# Fitting a nanobody to a Leeia disulfide reductase

A protein surface that mixes greasy side chains with polar and charged ones poses a double problem: a binder must cover the former closely without stripping water from the latter and leaving them unpaired. The site here, a helix and nearby loops on a TlpA family protein disulfide reductase from Leeia, is such a surface. The binder is a 117-residue nanobody. All structures and binding outcomes below come from computation, and none is measured.

Target sequence: MQASRRQWLWGIGVGMVAAGAGFALRLWQTSPHVPAASTASTPLPAPTPAAGPGQQLWQRRWPDLQGVVQPLSQWRGKVLVVNFWATWCAPCREEIPAFVRIQSDFALQGVQFVGIALDQADLVESFAHELNINYPLLLTGEEGLKLLPELGNPTGGLPFTLVYDTDGRLLHTHLGPIAEDVLRQVLEPLLPRP

Starting nanobody: QVQLAESGGGLVQPGGSLRLSCSASGGNFDLMPLGWYRQAPGKQRELVASIGFEGSSYTNYADSVKGRFTISRDNVEKRVYLEMNNLKPEDTAVYYCNAVLFGTNYWGQGTQVTVSS

Predicted complex (target, then binder):
Amino acid sequence: MQASRRQWLWGIGVGMVAAGAGFALRLWQTSPHVPAASTASTPLPAPTPAAGPGQQLWQRRWPDLQGVVQPLSQWRGKVLVVNFWATWCAPCREEIPAFVRIQSDFALQGVQFVGIALDQADLVESFAHELNINYPLLLTGEEGLKLLPELGNPTGGLPFTLVYDTDGRLLHTHLGPIAEDVLRQVLEPLLPRP
Amino acid sequence: QVQLAESGGGLVQPGGSLRLSCSASGGNFDLMPLGWYRQAPGKQRELVASIGFEGSSYTNYADSVKGRFTISRDNVEKRVYLEMNNLKPEDTAVYYCNAVLFGTNYWGQGTQVTVSS
């Protein structure tokens, strides 16, 4: 059978190449000399997110608009503003332009916004483009709805905004739209001194 | 992928001036807040100056440089500048260009500024 011989040739060729490449890759990938030789005084990991108010968020990871899963823990060490919203929520949409301005103004002083959308990717993407949103947007689905009561929002109302300090501690929560000047007053004392 | 490259560092006498430049490639420069950090030997990296995205009027300066340093941006040439006047020995450091876009920090390689007599 002509097809069976060609299948055998492909199988043998692939196997020989994979075995050789796998062995070389293992030698290079299994060289753990960096951890043993590291002299960098890396700070101890931040406190476990599961201990204390709002710490559940630090364990979460959600896809962004490109479908890449993003852990919230990547922004530990920043003043992190987490905003739960949806495209059908009119007060959510009304406050976002202020968030875009604050993000731009305070980005280099260590403020990071993250929007957690309780909505479909295509709708969120259209709004992100329309509003020139300049901070990450993550898609949460059902998990986000279940999380809101645990974060101090028992009704699950939107918008809902949380502010974390540079140590990862939850400092502020706000249910409903937040005025730009109010949010700036919350954030300004948290900025690192020059 | 945003890439930043600094230039304009060097050796200068106290009271002198330097102008640092940072070129940016990749990404949406007009949407990018940009700025300058510095790190002296044995010290933590500190923010020196920042400027908001295109169309923002926001600038911020470290207290130690207010009135002496000016940050500006050129959105046509896609550059950010730090004009440093009345330089002091304590301004000696490696100066880094920094940008933040969509939650990611981008850094240049740094340029050395040395202020000594």
């Amino acid at each position: 059978m002509q097809a069976s011989r060609r299948q055998w040739l492909w199988g043998i060729g692939v196997g020989m190449v994979a075995a050789g490449a796998g062995f070389a890759l293992r030698l290079w990938q299994t060289s753990p000399h960096v951890p043993a030789a590291s002299t960098a005084s890396t700070p101890l990991p931040a406190p476990t997110p599961a201990a204390g108010p709002g710490q559940q968020l630090w364990q979460r990871r959600w896809p962004d608009l490109q479908g890449v899963v993003q852990p919230l823990s990547q922004w530990r060490g920043k003043v992190l503003v987490v905003n739960f919203w949806a495209t059908w929520c009119a007060p959510c949409r009304e406050e976002i332009p202020a968030f875009v301005r604050i993000q731009s103004d305070f980005a280099l002083q260590g403020v990071q916004f993250v929007g957690i959308a309780l909505d479909q990717a295509d709708l969120v993407e259209s709004f992100a483009h329309e509003l020139n949103i300049n901070y990450p947007l993550l898609l949460t689905g059902e998990e986000g709805l279940k999380l809101l009561p645990e974060l101090g929002n028992p009704t699950g109302g939107l918008p809902f905004t949380l502010v974390y300090d540079t140590d990862g501690r939850l400092l502020h929560t706000h249910l409903g739209p937040i005025a730009e000047d109010v949010l700036r007053q919350v954030l300004e004392p948290l900025l690192p001194r020059p | 992928q945003v890439q930043l490259a600094e230039s304009g560092g060097g050796l200068v006498q106290p009271g002198g001036s330097l102008r640092l430049s940072c070129s940016a490639s990749g990404g949406n420069f007009d949407l990018m807040p940009l700025g300058w950090y510095r790190q002296a030997p044995g010290k933590q990296r500190e923010l020196v100056a920042s400027i908001g995205f295109e169309g923002s009027s926001y600038t911020n300066y470290a207290d130690s440089v207010k009135g002496r340093f000016t940050i500006s941006r050129d959105n046509v040439e896609k550059r950010v500048y730090l004009e440093m006047n009345n330089l002091k020995p304590e301004d000696t450091a490696v100066y880094y260009c920094n940008a933040v876009l969509f939650g990611t920090n981008y850094w240049g390689q740094g340029t050395q500024v040395t202020v000594s007599s």

Residues are numbered sequentially along each chain, not by an antibody scheme. At the outset, the nanobody's CDR1 and CDR2 loops, part of CDR3 and several framework residues gather around the target helix at Val100 to Gln109. CDR3 also reaches target Trp75, Asn134 and Tyr135. Each step makes one swap in the best design so far and is judged against it.

## Step 1: Leu34→Met

What is the predicted consequence of Leu34→Met in CDR1 for target engagement?

Result: Probably stronger engagement, and the swap is kept. Both leucine and methionine only graze target Leu108, so the contacts do not explain the gain. The unbranched, more flexible methionine may settle better within the nanobody itself.

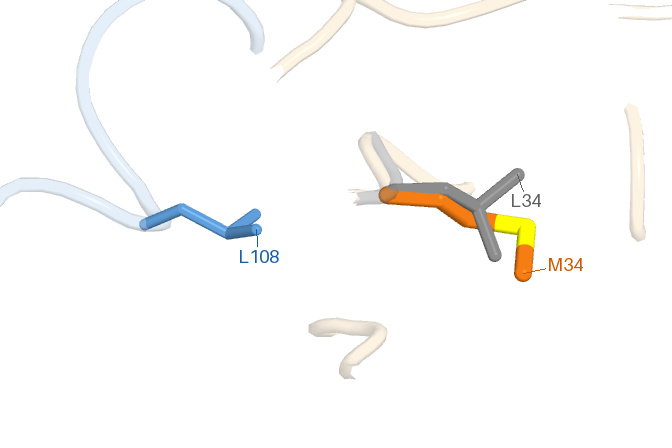
Leu34→Met beside target Leu108, with the old side chain in gray, the new one in orange and target residues in blue. In every panel, a dashed line is a polar contact in that particular model; the discussion ignores those that don't recur across predictions.

## Step 2: Pro33→Val

Does Pro33→Val in CDR1 favour or disfavour binding in the model?

Result: It strongly disfavours predicted binding, so proline stays. Its ring lies against target Ser104, Ala107 and Leu108, whereas the valine variant cannot be placed reliably on the target. Valine is similarly small and nonpolar, which suggests that proline's shape or its restraint of the backbone is what matters.

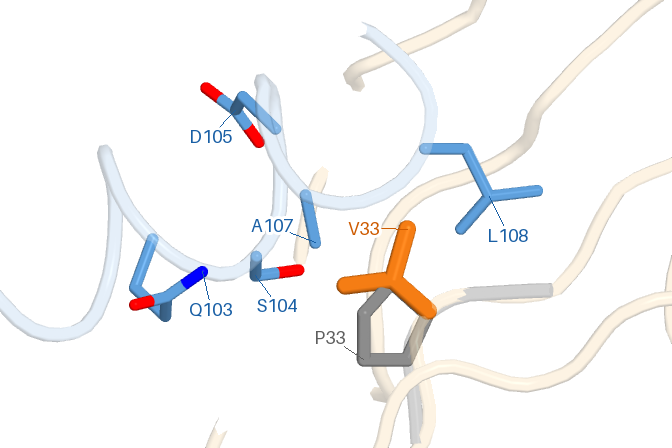
Pro33→Val laid onto the earlier pose, with target Gln103, Ser104, Asp105, Ala107 and Leu108.

## Step 3: Tyr58→His

Is predicted binding lower or higher after Tyr58→His in CDR2?

Result: Much lower, and tyrosine is retained. It rests on target Asp105 and Phe106 while hydrogen bonding to Gln109. With histidine, no dependable complex emerges. The shorter, more polar ring probably cannot supply both the covering surface and the reach.

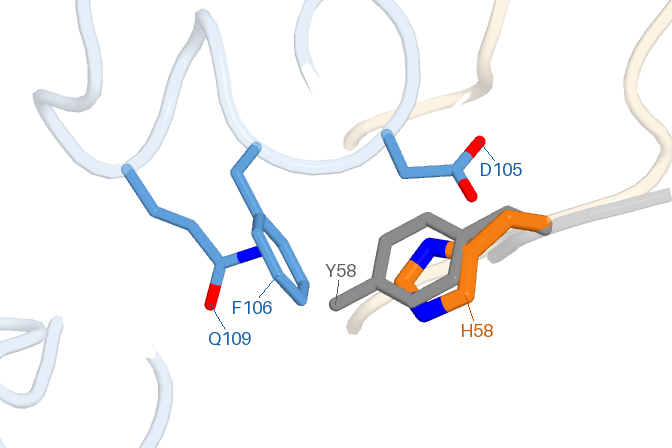
Tyr58→His with target Asp105, Phe106 and Gln109.

## Step 4: Gly103→Pro

What is Gly103→Pro in CDR3 expected to do to target engagement?

Result: Probably far weaker engagement, so the swap is dropped. The glycine backbone hydrogen bonds to target Trp75. The proline variant sits in a different pose, where the new residue merely brushes target Gln66. Proline lacks an amide hydrogen and restricts backbone angles, either of which could upset this part of the loop.

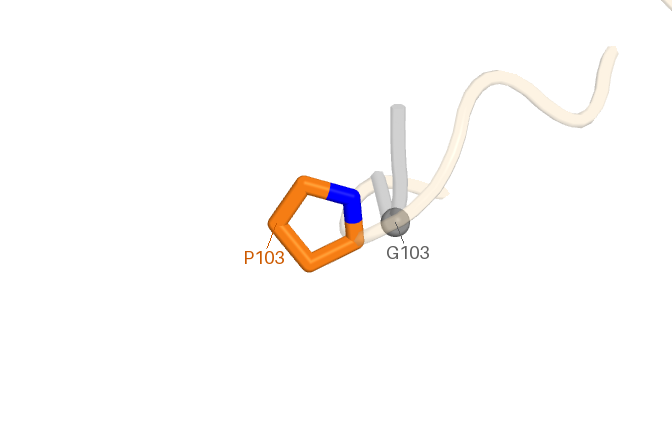
Gly103→Pro with the old binder laid onto the new pose, where no target residue is close enough to be drawn.

## Step 5: Gly103→Asp

Is modelled binding favoured or disfavoured by Gly103→Asp?

Result: It is heavily disfavoured in the model, and glycine remains. The variant has no trustworthy pose to set against glycine's hydrogen bond to target Trp75. Since two very different replacements both fare badly, the position may need glycine's lack of a side chain or its backbone freedom.

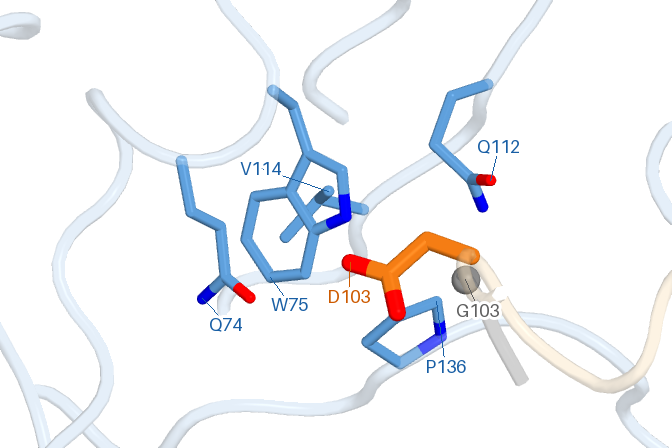
Gly103→Asp laid onto the earlier pose, with target Gln74, Trp75, Gln112, Val114 and Pro136.

## Step 6: Phe102→Tyr

Is computed binding lower or higher after Phe102→Tyr in CDR3?

Result: Higher, and tyrosine is carried forward. Phenylalanine lies against target Asn134 and Tyr135, with a hydrogen bond between its backbone and that of Asn134. Tyrosine preserves all this and also touches target Trp8. That extra surface may help, but the added hydroxyl shows no hydrogen bond of its own.

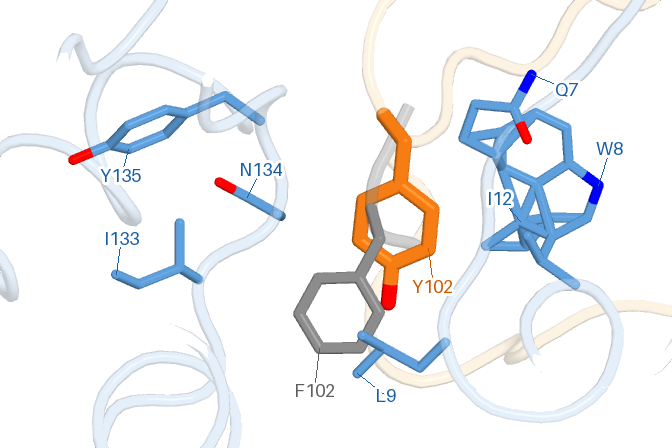
Phe102→Tyr with target Gln7, Trp8, Leu9, Ile12, Ile133, Asn134 and Tyr135.

## Step 7: Glu54→Arg

How is target engagement predicted to respond to Glu54→Arg in CDR2?

Result: Probably much weaker engagement, so glutamate stays. It has no consistent contact with the target, yet the arginine variant yields no credible complex. The contacts leave this unexplained, although reversing a charge could alter the loop's shape or its longer-range electrostatics.

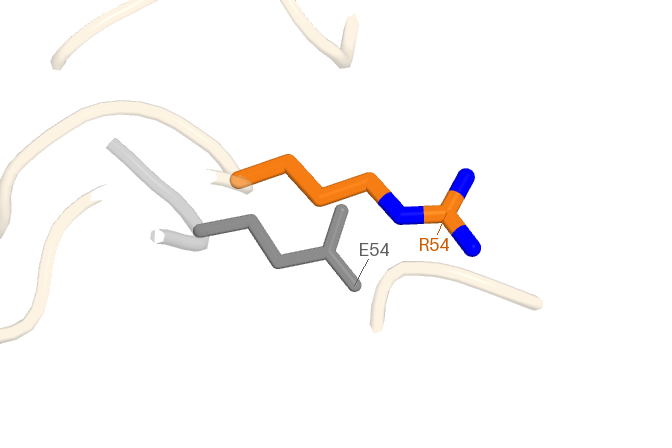
Glu54→Arg, with no target residue close enough to be drawn.

## Step 8: Val100→Glu

Do the predictions have Val100→Glu in CDR3 favouring or disfavouring binding?

Result: It sharply disfavours predicted binding and is discarded. The nanobody's valine covers target Ala107 and Leu108, while glutamate keeps only Ala107. The pose shifts, and binder Leu31, Pro33 and Leu47 lose their hold on target Asn132, Ala107 and Leu108, respectively. A carboxylate is costly to bury against nonpolar side chains, which plausibly explains why the disturbance spreads.

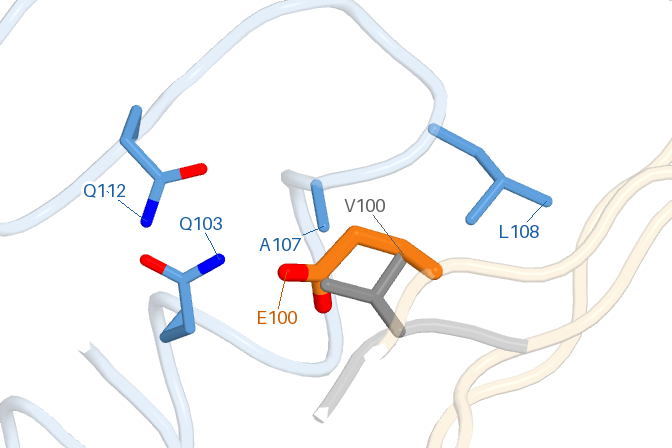
Val100→Glu with target Gln103, Ala107, Leu108 and Gln112.

## Step 9: Gly52→Ser

Is expected binding lower or higher after Gly52→Ser in CDR2?

Result: Higher in the prediction, and serine joins the design. Glycine hardly reaches target Ser104 and Asp105. Serine fits against both and hydrogen bonds to each, including a bond to the Asp105 backbone. A small hydroxyl side chain appears well suited to filling this gap and pairing with its polar lining.

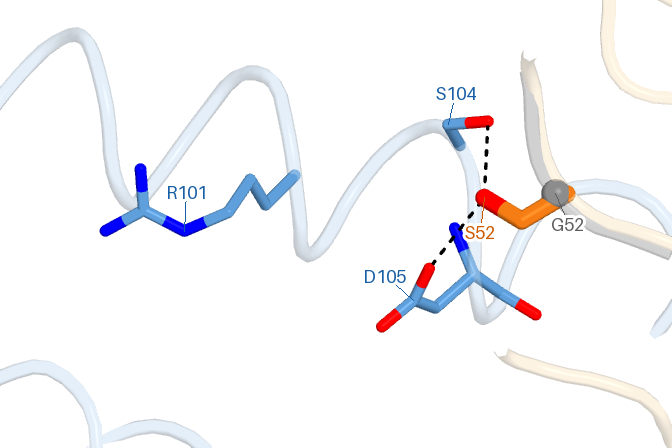
Gly52→Ser with target Arg101, Ser104 and Asp105.

## Step 10: Asn105→Asp

What consequence does the model give Asn105→Asp in CDR3 for target engagement?

Result: Probably stronger engagement, so the swap is adopted. The nanobody's asparagine makes only glancing contact with target Lys78, whereas aspartate, similar in shape but negatively charged, forms a salt bridge with it. The pose also shifts, and binder Asp63 leaves target Pro194, so the charge pair may not be the whole explanation.

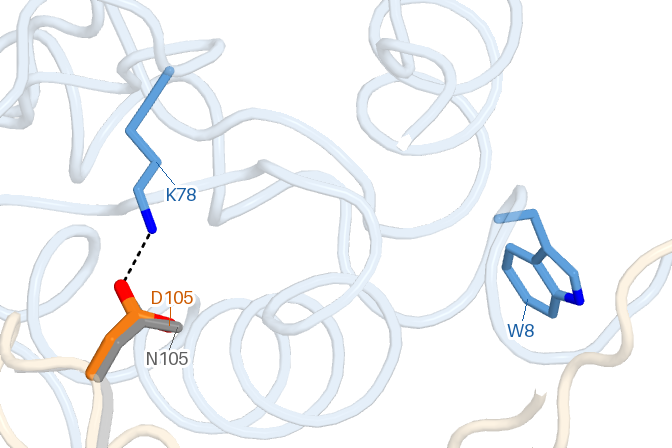
Asn105→Asp with target Trp8 and Lys78.

## Step 11: Gly35→Met

Does Gly35→Met in CDR1 favour or disfavour computed binding?

Result: It greatly disfavours computed binding, and glycine is kept. Glycine just skims target Leu108, and with methionine the binding arrangement becomes uncertain. Leu108 is already surrounded by binder residues, so a long side chain here probably takes space that the leucine needs.

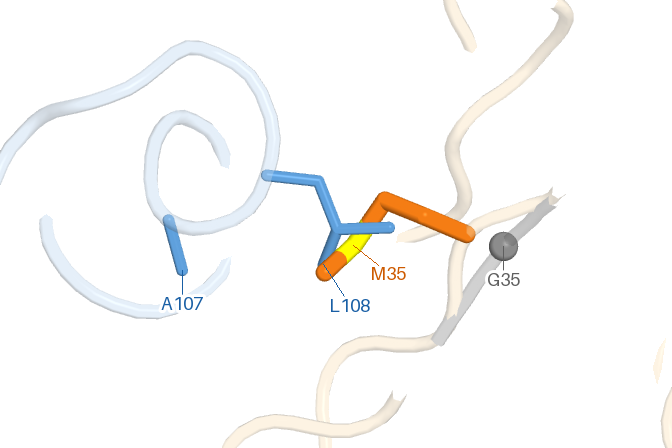
Gly35→Met laid onto the earlier pose, with target Ala107 and Leu108.

## Step 12: Ser52→Thr

Is modelled binding lower or higher after Ser52→Thr?

Result: Far lower, so serine holds its place. Threonine offers a hydroxyl too, but the model finds no convincing pose in which to repeat serine's bonds to target Ser104 and Asp105. As both glycine and serine are accommodated, the likely obstacle is threonine's extra methyl group in a tight space.

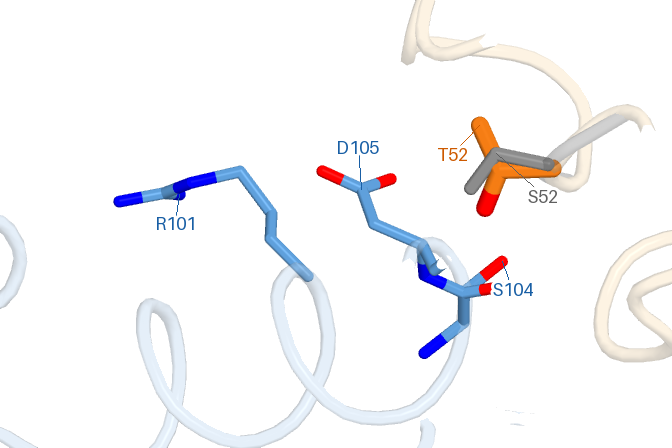
Ser52→Thr laid onto the earlier pose, with target Arg101, Ser104 and Asp105.

## Step 13: Tyr102→Trp

What change in target engagement is predicted for Tyr102→Trp?

Result: Probably no real change, and tyrosine stays. In the best design so far, tyrosine's steady contacts are now with target Asn134 alone, through packing and the backbone hydrogen bond. Tryptophan keeps both, adds contact with Tyr135 and hydrogen bonds to the Ile133 backbone. The larger ring fits, but its extra contacts bring no evident advantage.

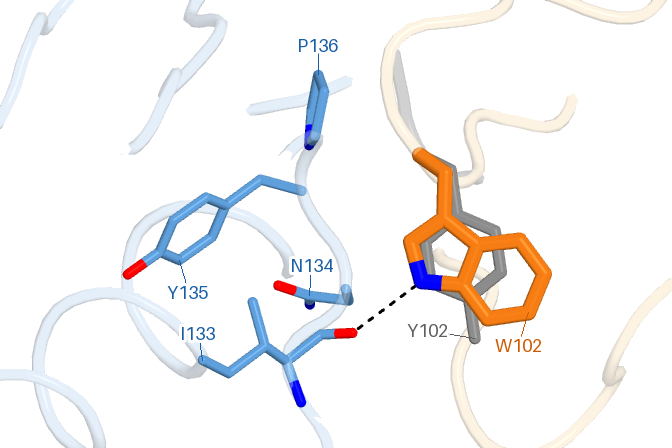
Tyr102→Trp with target Ile133, Asn134, Tyr135 and Pro136.

## Step 14: Tyr102→Gly

Would Tyr102→Gly be expected to favour or disfavour binding?

Result: It disfavours predicted binding by a wide margin and is set aside. Tyrosine's packing and backbone bond with target Asn134 give way to faint contact with Asn134 and Pro136. The pose shifts, and binder Phe53 loses target Arg101. Glycine could in principle make the same backbone bond, so the ring probably helps hold the loop in position for it.

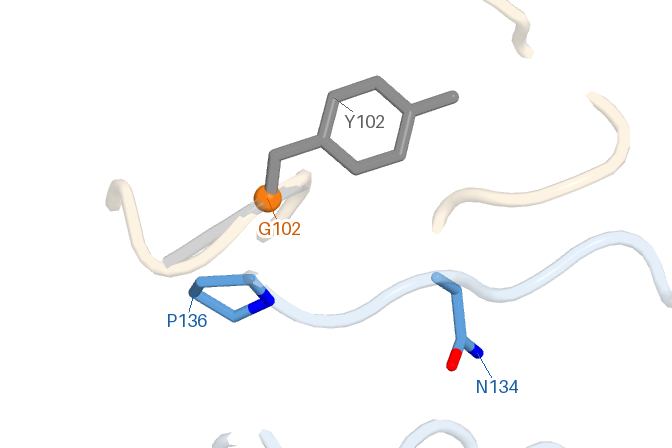
Tyr102→Gly with the old binder laid onto the new pose, showing target Asn134 and Pro136.

## Step 15: Gly103→Asp

Is predicted binding lower or higher after Gly103→Asp, now that the nanobody carries Ser52, Tyr102 and Asp105?

Result: Much lower once more, and glycine stays. Its backbone still bonds to target Trp75, while the aspartate variant again lacks a well-defined pose. The swaps gained since step 5 do not make this position more forgiving of aspartate.

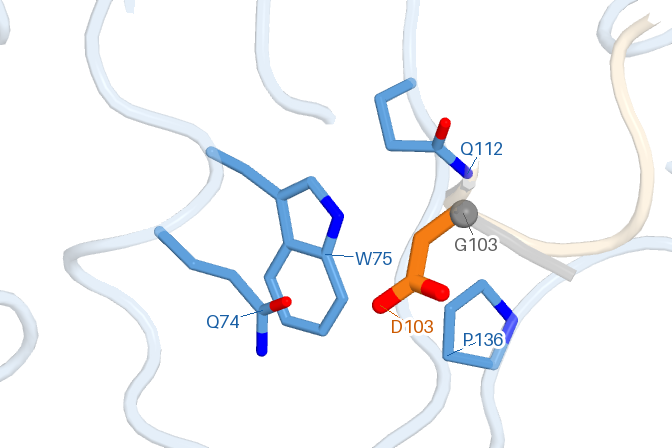
Gly103→Asp laid onto the earlier pose, with target Gln74, Trp75, Gln112 and Pro136.

## Step 16: Asp105→Ser

What does the model forecast for target engagement after Asp105→Ser in CDR3?

Result: Probably about the same engagement, so aspartate is retained. The salt bridge to target Lys78 dwindles to a light touch, the pose shifts, and binder Asp63 regains target Pro194. The regained contact may compensate, or the bridge may be worth little in competition with water. Either way, the gain in step 10 does not appear to require a negative charge.

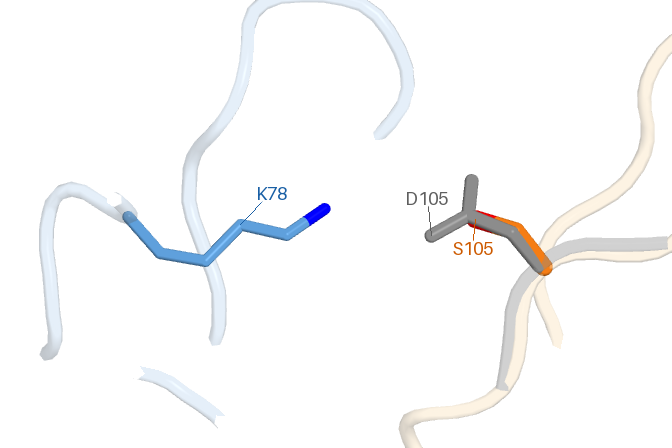
Asp105→Ser with the old binder laid onto the new pose, showing target Lys78.

## Step 17: Tyr102→Phe

Does Tyr102→Phe favour or disfavour binding in the prediction?

Result: It does neither appreciably in the model, and tyrosine remains. Phenylalanine keeps the packing and backbone bond with target Asn134 and, in a shifted pose, also meets Tyr135. Tyrosine's advantage in step 6 therefore seems to depend on the surrounding design. Across all the variants here, an aromatic ring matters more than which ring it is.

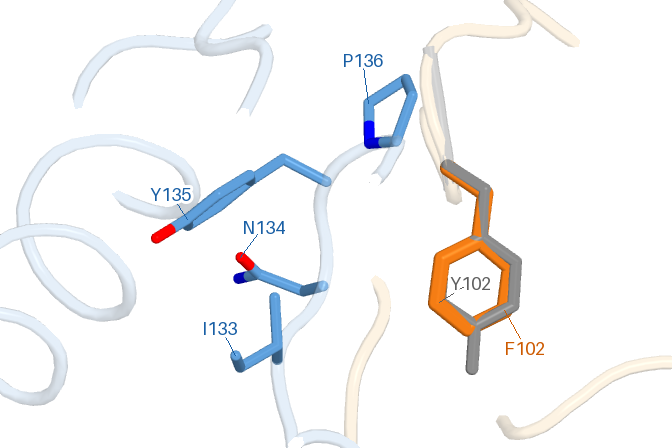
Tyr102→Phe with the old binder laid onto the new pose, showing target Ile133, Asn134, Tyr135 and Pro136.

## Leu34→Met/Gly52→Ser/Phe102→Tyr/Asn105→Asp

The best design overall is the one reached in step 10, carrying these four swaps. It is predicted to bind far better than the starting nanobody, and its interface is modelled with confidence.

Final nanobody: QVQLAESGGGLVQPGGSLRLSCSASGGNFDLMPMGWYRQAPGKQRELVASISFEGSSYTNYADSVKGRFTISRDNVEKRVYLEMNNLKPEDTAVYYCNAVLYGTDYWGQGTQVTVSS

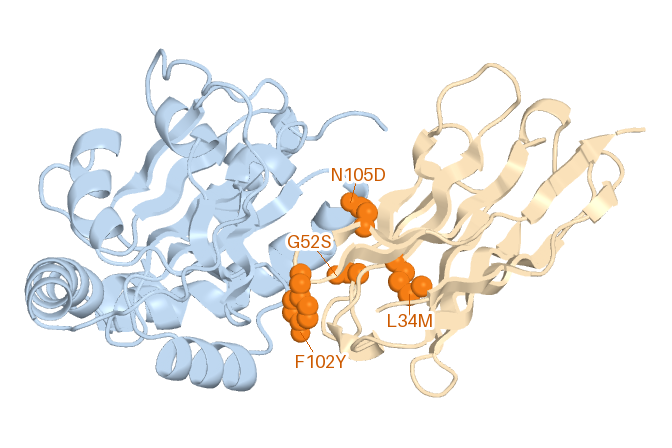
The whole final complex, with the target in pale blue, the binder in pale orange and the side chains that differ from the start as orange spheres.

## What this target wants from a binder

The predictions favour a close, largely nonpolar fit around target Ala107 and Leu108. Binder Pro33 and Val100 supply it, with Gly35 apparently leaving room. Leu47, Ser50, Asn98 and a hydrogen bond from Tyr37 also meet Leu108, though these positions are untested. Methionine is preferred to leucine at binder position 34, for reasons the contacts do not reveal.

Along the polar part of the helix, at target Ser104, Asp105 and Gln109, the models favour precisely sized hydrogen-bonding groups: serine at binder position 52 and tyrosine at 58. In CDR3 they favour an aromatic residue at 102 against target Asn134 and glycine at 103 beside target Trp75. Aspartate and serine serve about equally at binder position 105, near target Lys78.

The predictions argue against extra bulk at binder positions 35 and 52, a carboxylate at 100, loss of the ring at 102, and proline or aspartate at 103. They also warn against the seemingly mild Pro33→Val and Tyr58→His, and against Glu54→Arg, even though that glutamate has no steady contact with the target.